Biochemist: Which surface of the target, a DUF3052 family protein from Actinomycetes, does this antibody Fv cover?

The target is: MVAFHREYARLAGEAAGLVEDLADHAALWIAWPRRAAGHVSDITENGLREVFLPLGVVDVKVAALGEDWSGLKFVRRKENRTENRKENRTENQKEKRRS

The starting design is: VH: EVQLVESGGGLVQPGGSLRLSCAASGFTVENHLMNWVRQAPGKGLEWVGEISAPLPPSTTHYAESVKGRFTISRDDSKNSLYLQMNSLKTEDTAVYYCARIRSIFVMSSGGNYGMDPWGQGTTVTVSS VL: DIVMTQTPLSLSVTPGQPASISCKSSQSLEPFPGFSSLNWVLQKPGQSPQRLIYEASNRDSGVPDRFSGSGSGTDFTLKISRVEAEDVGVYYCMQTLSYLTFGQGTKLEIK

In silico complex, binder last:
């Protein structure tokens, strides 16, 4: 999944939804205008970390995505994958019924 | 399955107030940019406003025609979105929809990334 | 505000014939080359709106391939190659670059 944006505030306001929709083993690339190509944006590598790391993903790679984009690759942390959430949810539901 | 269900519409006099609700299932409302859109009888669609996921905090924005009179909020414990409408005018008469509409462009090898669900709408009539 | 202008506002089509709807924006909806913040939405009679096309040219799941979107910048087109009875309704273009703005709608009818 590659999400493209130019404005930090707009990206931040939709970031949690991108992570919610991310498949457990998929990568999420955030692409923003590449400063080395002369583009202007208030999105920065560290700004993306501030937005995304609290959402249960980790950055694993920085790369140029063609001539016009900078990219930061995120993957879901192991403990936040759907298989772990489903297991915990099922165990809690069983315990509640039997208590 | 993703669903949105609006409620709380009705008949109200000019100057009155009404609160609309939008109950969501199949996703977490707090995590998404959410919108209210309205449609006056026989007219087209008109954006009313939005509420973002927390930055933090969440930000709201409104169409000029409703700014200062309408307030969008949500209750995360009920997975619900609200539209508080005050100082209602006859031109506020419409069907009101809640919708999850993504503004970020997403490219995925597996097709589109998520849906843009709309609710069924709830009717507000402002009449003397 | 970004103003969206649709033409025509009403369209009456013989079944099996093509239809074309134009949408123009007051400013570019292309934040970057190859990317368009424009969707097409259909409201069938008695129903709520539903998205047909996202990012100018991508069909949503379940949308027949007789629907196609094209265009960039400020000029966009929705085409139906062979209109069927189930295609009746009002078609809106919608920009997502700066909040949301809708075109006036194009009512498609079968004659």
């Amino acid at each position: 999944m590659v999400a493209f944006h130019r404005e930090y505030a707009r990206l931040a306001g939709e970031a949690a939804g991108l992570v919610e929709d991310l498949a457990d083993h998929a990568a999420l690339w955030i692409a923003w205008p590449r400063r080395a190509a002369g583009h202007v944006s208030d999105i920065t590598e560290n700004g993306l970390r501030e937005v995304f790391l609290p959402l249960g993903v980790v950055d694993v790679k920085v790369a140029a995505l063609g001539e016009d984009w900078s990219g930061l690759k995120f993957v879901r942390r192991k403990e936040n994958r759907t298989e772990n959430r489903k297991e915990n949810r099922t165990e809690n539901q069983k315990e509640k019924r039997r208590s | 399955e993703v669903q949105l269900v609006e409620s709380g519409g009705g008949l109200v006099q000019p100057g009155g107030s009404l609160r609309l609700s939008c109950a969501a299932s199949g996703f977490t409302v707090e995590n998404h940019l959410m919108n209210w859109v309205r449609q006056a009888p026989g007219k087209g669609l008109e954006w009313v406003g939005e509420i973002s996921a927390p930055l933090p905090p969440s930000t709201t924005h409104y169409a000029e025609s409703v700014k200062g009179r309408f307030t969008i909020s949500r209750d995360d414990s009920k997975n619900s979105l609200y539209l508080q409408m005050n100082s209602l005018k006859t031109e506020d008469t419409a069907v009101y929809y809640c919708a999850r509409i993504r503004s970020i462009f997403v490219m995925s090898s597996g097709g589109n990334y998520g849906m843009d669900p709309w609710g069924q709408g709830t009717t507000v009539t402002v009449s003397s | 505000d970004i103003v969206m202008t649709q033409t025509p506002l009403s369209l009456s089509v013989t079944p099996g014939q093509p239809a074309s709807i134009s949408c123009k924006s007051s400013q570019s909806l292309e934040p970057f080359p190859g990317f368009s913040s424009l969707n097409w939405v259909l409201q069938k009679p008695g129903q709520s709106p539903q998205r047909l096309i996202y990012e100018a040219s991508n069909r949503d799941s379940g949308v027949p391939d007789r629907f196609s979107g094209s265009g960039s910048g400020t000029d966009f087109t929705l085409k139906i190659s062979r209109v069927e009875a189930e295609d009746v309704g009002v078609y809106y273009c919608m920009q997502t670059l700066s909040y949301l703005t809708f075109g006036q709608g194009t009512k498609l009818e079968i004659k």

Structural biologist: Mainly the N-terminal strand and the helix after it. VH CDR-H3 runs along strand residues M1 to H5, all three VH loops meet the helix, with its acidic E14, E20 and D21, and VL CDR-L1 lies against R6 and W69. Numbering is sequential along each chain; antibody residues carry VH or VL, and the rest are the target's. All structures and binding effects here are computed, not measured.

Biochemist: What do VH N31->R, VH R102->Y and VL Y99->W together do to binding?

Structural biologist: Predicted binding becomes much weaker. Originally, VH N31 hydrogen-bonds to E20, VH R102 forms a salt bridge with D21, and VL Y99 grazes R10. This candidate has no reliable pose, and no single change can be blamed.

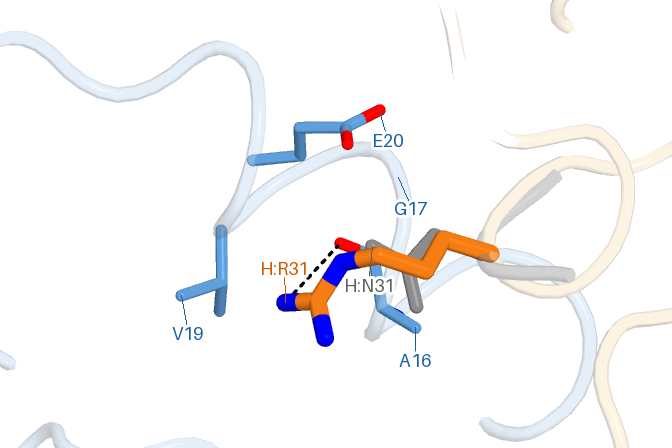
VH N31->R near A16, G17 and E20, with the old side chain gray, the new one orange and target residues blue. In every panel, a dashed line is a polar contact in that particular model; the text follows the consensus of the predictions, so the two can differ.

Biochemist: Which way does binding move with VH L33->H, VH S103->E and VH I104->W?

Structural biologist: Sharply downward, in the prediction. Beforehand, all three positions contact E14, VH S103 through hydrogen bonds, and VH I104 also nestles against A3, H5 and L11. Glutamate might repel E14 and tryptophan might crowd the site, but the new pose is too uncertain to tell.

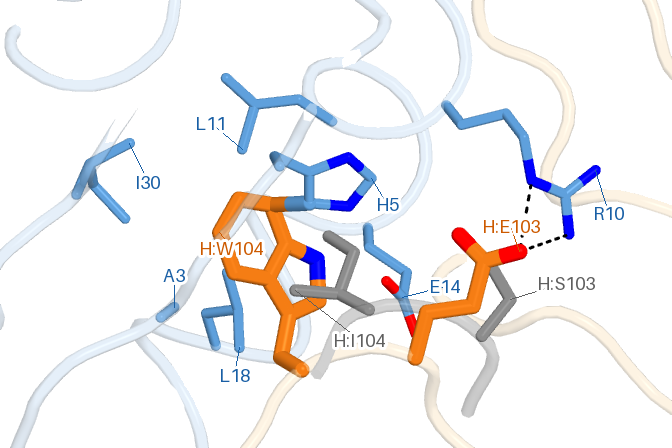
VH I104->W and VH S103->E beside A3, H5, L11 and E14.

Biochemist: Does VH N31->L alone leave binding intact?

Structural biologist: No, it is predicted to impair binding severely, leaving no trustworthy pose. Asparagine touches A16 and bonds to E20 and the G17 backbone. Leucine is similar in size but cannot donate a side-chain hydrogen bond, so it probably sits poorly beside that carboxylate.

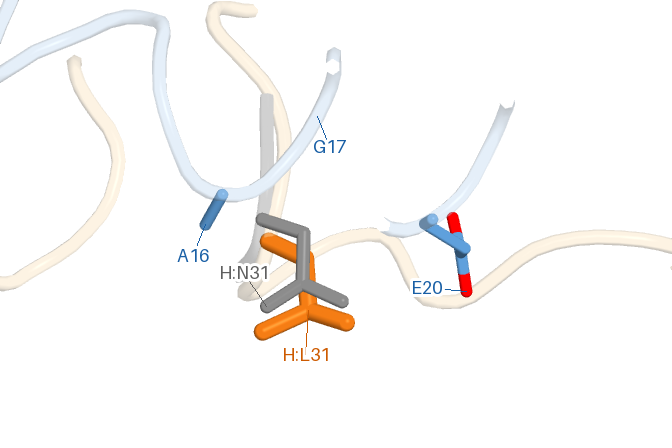
VH N31->L beside A16, G17 and E20.

Biochemist: What is the consequence of VH I104->T, in CDR-H3?

Structural biologist: Modelled binding weakens. Threonine still touches A3 and H5 and adds hydrogen bonds to E14, but loses L11. The new bonds apparently do not repay the lost packing. The starting sequence remains the best design so far.

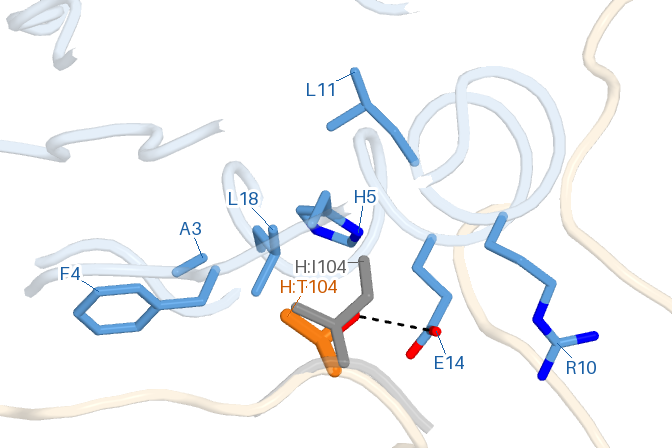
VH I104->T among A3, H5, L11 and E14.

Biochemist: In which direction does VH H32->Y take binding?

Structural biologist: Upward: predicted binding improves. Histidine in this CDR-H1 position rests on G17 and hydrogen-bonds to E20. Tyrosine spreads across G17, E20 and D21 and bonds to D21. Glycine leaves room on the helix for a ring, and the longer side chain probably uses it better. This becomes the best design so far.

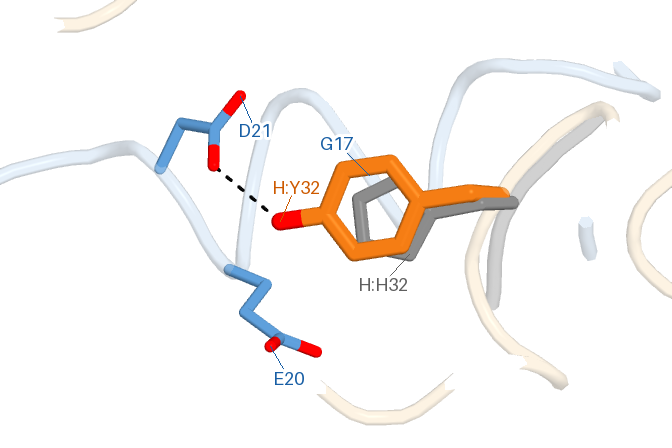
VH H32->Y against G17, E20 and D21.

Biochemist: Does binding survive adding VH N31->G, VH I104->D and VL F32->P?

Structural biologist: Yes, and it is predicted to improve. VH G31 keeps only the backbone bond to G17. VH D104 trades broad hydrophobic packing for a hydrogen bond to H5, despite the like charge of nearby E14. VL P32 merely brushes R6 and H39, where phenylalanine covered F4, R6, P33 and W69. Elsewhere, VH T28 gains a bond to E20, VH Y32 bonds to the G17 backbone, and VH A53 settles against G13. The fit along the helix may be better, but no one change earns the credit. All three carry forward.

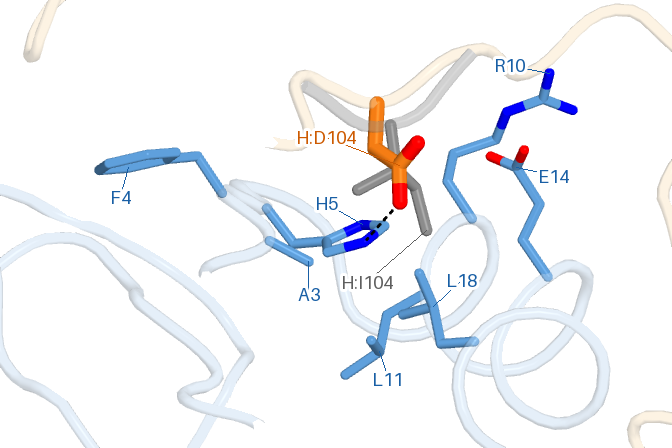
VH I104->D among A3, H5, L11 and E14.

Biochemist: What effect does VH F105->H have?

Structural biologist: Computed binding becomes far weaker. Both residues lie against F4 and pair with its backbone, so the contacts do not explain the loss.

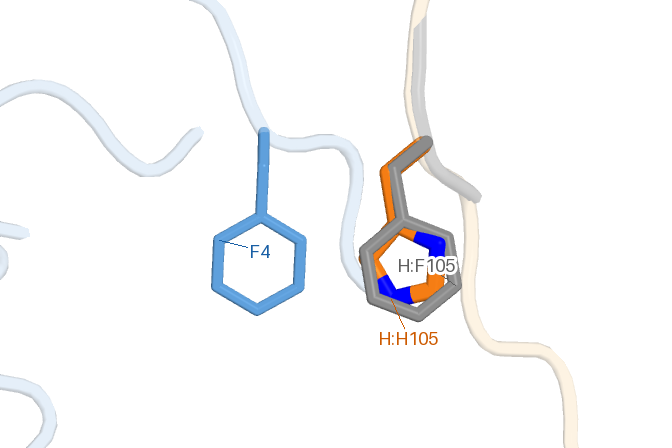
VH F105->H next to F4.

Biochemist: Where does binding go with VH T28->G, VH N112->S and VL L97->W?

Structural biologist: Steeply downward, by prediction. Glycine forfeits the hydrogen bonds from VH T28 to E20, VH position 112 has no stable contact either way, and VL W97 presses on R6, which leucine only skimmed. The pose shifts, adding contacts at Y8 and R10 while VH Y32 leaves E20 and D21. Losing that end of the helix may be the cost.

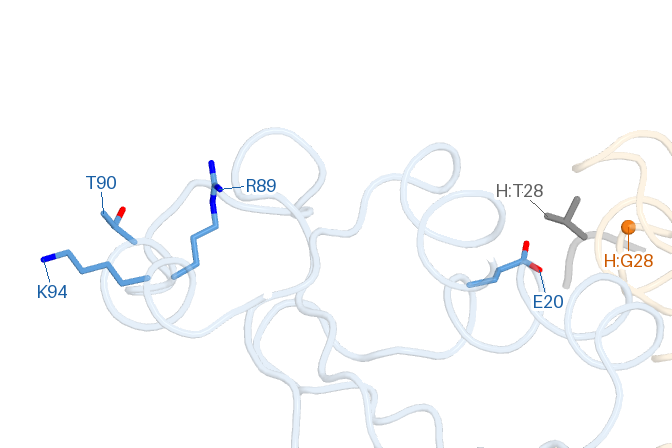
VH T28->G with E20, R89, T90 and K94.

Biochemist: Does binding hold up under the reversion VH G31->N?

Structural biologist: Yes, and modelled binding improves. Asparagine keeps the backbone bond to G17 and recovers the A16 contact and the hydrogen bond to E20, suggesting that the earlier trio gained despite its glycine. This is now the best design so far.

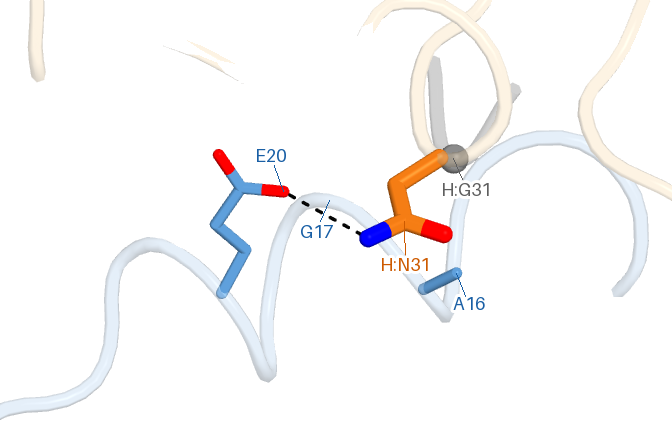
VH G31->N beside A16, G17 and E20.

Biochemist: What follows from VH Y32->R, VH D104->I and VL P32->F?

Structural biologist: Much weaker predicted binding. Arginine replaces tyrosine's packing on E20 and D21 with salt bridges, isoleucine touches H5, E14 and L18 without aspartate's hydrogen bond, and phenylalanine covers more than proline, including W69. However, VH S52 loses its contact with G13, and VH A53 and VH R102 lose their bonds to the helix backbone. Attractive local contacts seem to come at the expense of overall fit.

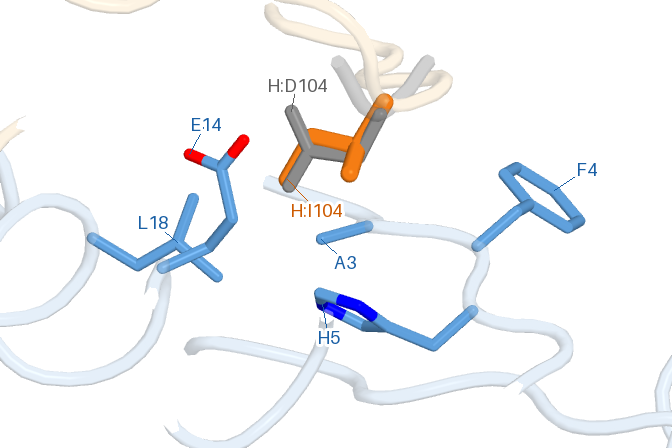
VH D104->I among H5, E14 and L18.

Biochemist: Does VL F35->Y move binding up or down?

Structural biologist: Neither, appreciably, in the prediction. Either ring lies against F4, R6 and W69. Tyrosine adds a hydrogen bond to the F4 backbone, while VH R102 loses a salt bridge it now makes with E14, perhaps an even trade. Phenylalanine stays.

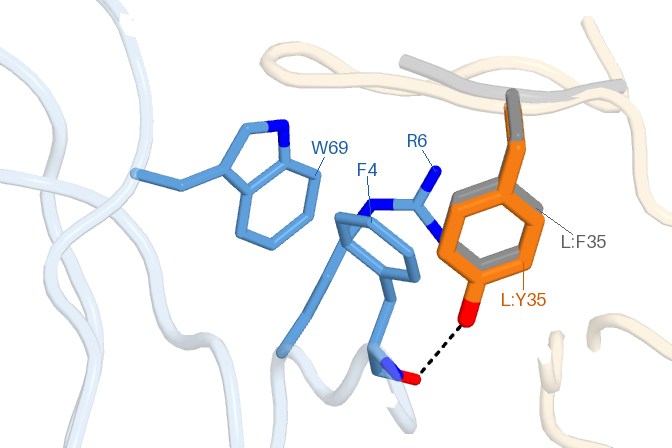
VL F35->Y against F4, R6 and W69.

Biochemist: Is binding preserved with VH F105->S?

Structural biologist: Yes, computed binding is essentially untouched. Serine keeps both the contact and the backbone pairing with F4. VH Y113 gains a bond to the D21 backbone, while the E14 salt bridge and the contact of VL F35 with W69 disappear. The ring appears dispensable, although histidine's failure stays unexplained. The change is not kept.

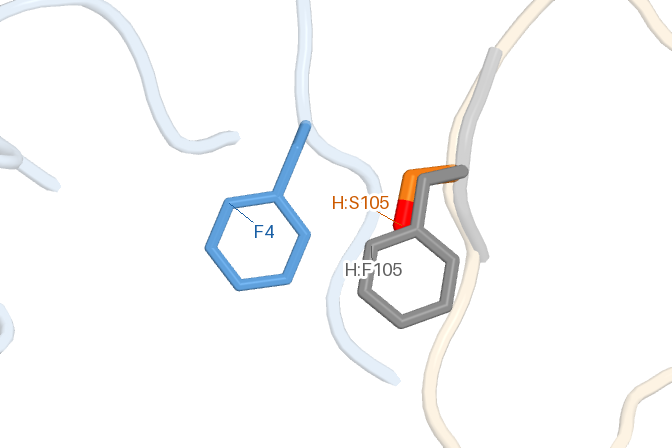
VH F105->S next to F4.

Biochemist: What does VL P32->A do to binding?

Structural biologist: It is expected to become far weaker. Proline only grazes R6 and H39, whereas alanine reaches W69. But despite some new helix contacts, neighbouring VL P33 loses its backbone bond to R6 and its packing on the target's P33, and VH T28 loses a bond to E20. Proline restricts the backbone, so it probably holds CDR-L1 in a useful shape.

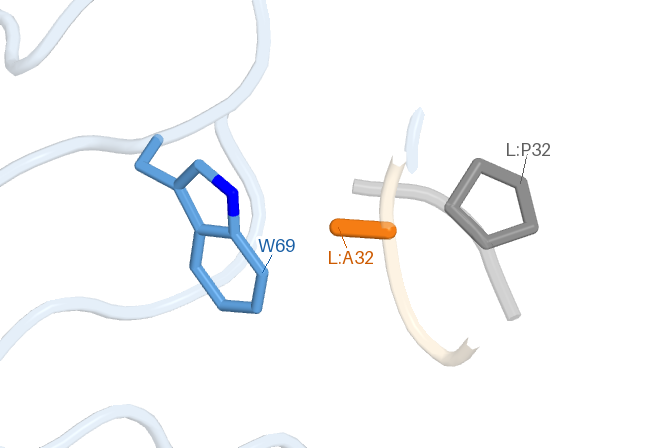
VL P32->A near W69, with the old binder laid onto the new pose.

Biochemist: Which way does VH R102->L send binding?

Structural biologist: Far downward, as modelled. Arginine pairs with the charge of E14, bonds to its backbone and lies against L18. Leucine scarcely reaches E14, and presumably lacks both the length and the hydrogen-bond donors for this site.

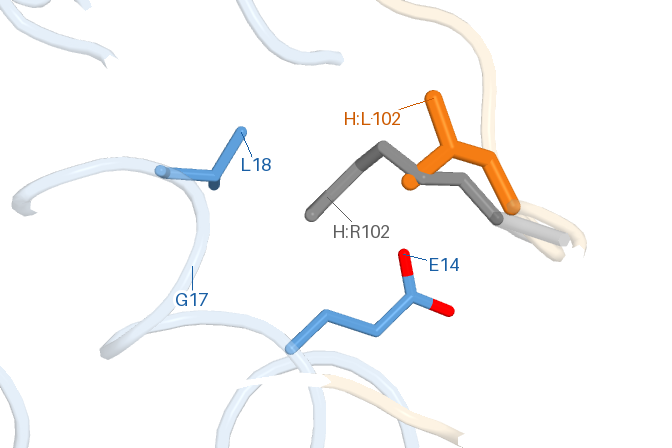
VH R102->L near E14, G17 and L18.

Biochemist: Does VH R102->T leave binding intact?

Structural biologist: No, predicted binding suffers greatly. Threonine is polar but short, and keeps only a glancing contact with E14. Since other candidates lose the salt bridge harmlessly, arginine's backbone bond and L18 packing may matter more than that ion pair.

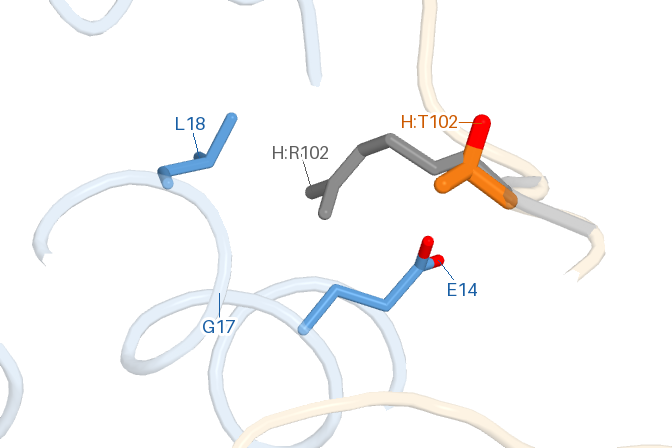
VH R102->T near E14, G17 and L18.

Biochemist: What consequence does VH S108->V have?

Structural biologist: Practically none for predicted binding. Valine rests on M1, which serine hardly meets, and the E14 salt bridge drops out. Extra packing at the strand's tip seems to bring no net gain, so serine stays.

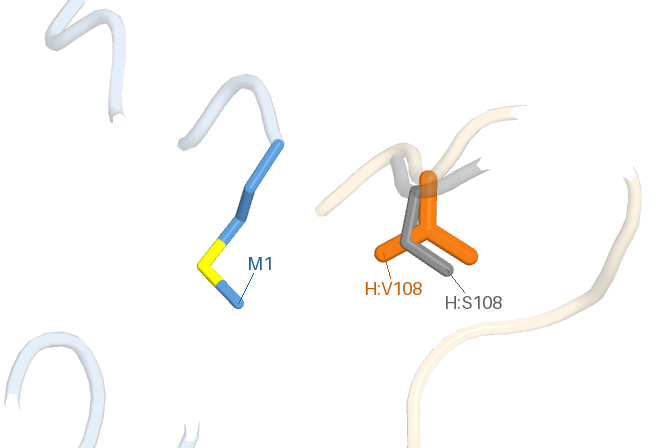
VH S108->V beside M1.

Biochemist: What is the direction for VH T28->R, VH A53->T and VL G34->Q?

Structural biologist: Strongly downward, by computation. Arginine keeps the backbone bond to E20 but loses threonine's side-chain bond. VH T53 bonds to G13 through its side chain instead of its backbone, and VL position 34 stays marginal to R6 and W69. VH S52 and VH L55 lose G13 and A12, so the branched threonine may push CDR-H2 off the helix, though this candidate cannot isolate that.

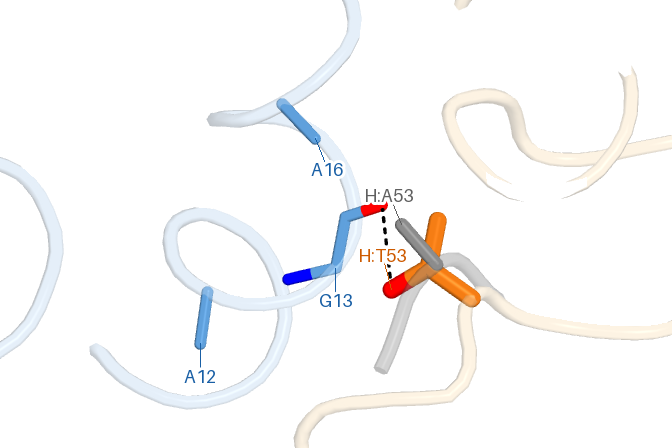
VH A53->T against A12, G13 and A16.

Biochemist: Does binding withstand VL P32->Q?

Structural biologist: No, it is predicted to weaken. Glutamine makes more direct contact than proline, bonding to R6 and touching the target's P33, H39 and W69. Yet VL P31 and VL P33 lose their backbone bonds to R6. As with alanine, loop shape seems to outweigh added contact.

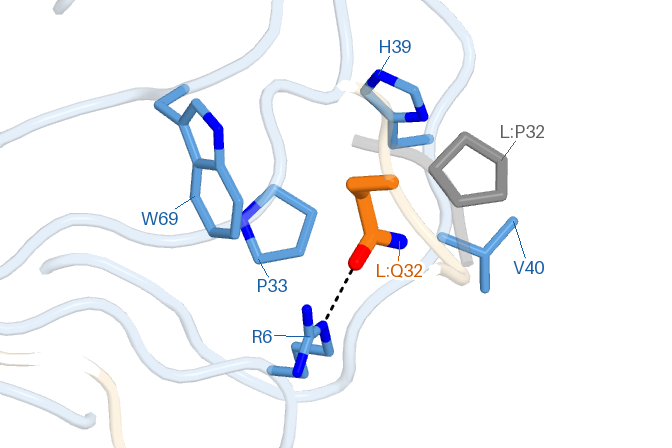
VL P32->Q among the target's R6, P33, H39 and W69.

Biochemist: Which design is best overall?

Structural biologist: The one carrying VH H32->Y, VH I104->D and VL F32->P, predicted to bind far better than the start: VH: EVQLVESGGGLVQPGGSLRLSCAASGFTVENYLMNWVRQAPGKGLEWVGEISAPLPPSTTHYAESVKGRFTISRDDSKNSLYLQMNSLKTEDTAVYYCARIRSDFVMSSGGNYGMDPWGQGTTVTVSS VL: DIVMTQTPLSLSVTPGQPASISCKSSQSLEPPPGFSSLNWVLQKPGQSPQRLIYEASNRDSGVPDRFSGSGSGTDFTLKISRVEAEDVGVYYCMQTLSYLTFGQGTKLEIK

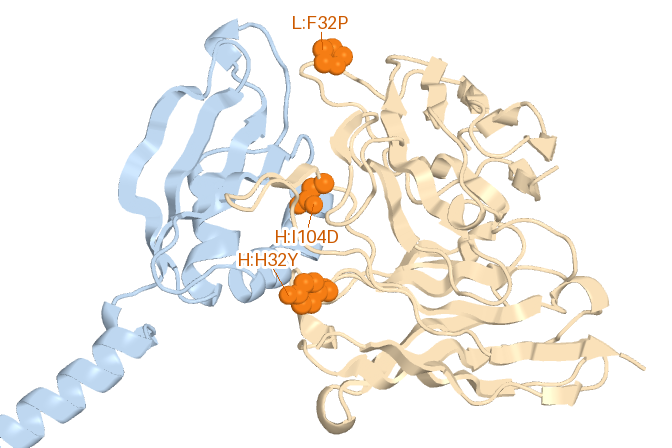
The final complex, with the target pale blue, the binder pale orange and side chains that differ from the start as orange spheres.

Biochemist: So what does this target want from a binder?

Structural biologist: Along the acidic helix, the predictions favor hydrogen-bond donors that fit closely: VH N31 and probably VH T28 at E20, VH Y32 reaching across G17 to D21, and the long VH R102 at E14 and L18. A small VH A53 probably suits the close approach to G13.

Along the strand, they favor backbone pairing through VH positions 105 and 107, with phenylalanine or serine, but not histidine, at 105. Near R6 and W69, they favor proline at VL 32 and accept phenylalanine or tyrosine at VL 35. VH D104 bonds to H5, but is supported only in combination with that proline.

They argue against leucine at VH 31, shorter side chains at VH 102, and gaining side-chain contacts at the cost of the loops' backbone hydrogen bonds.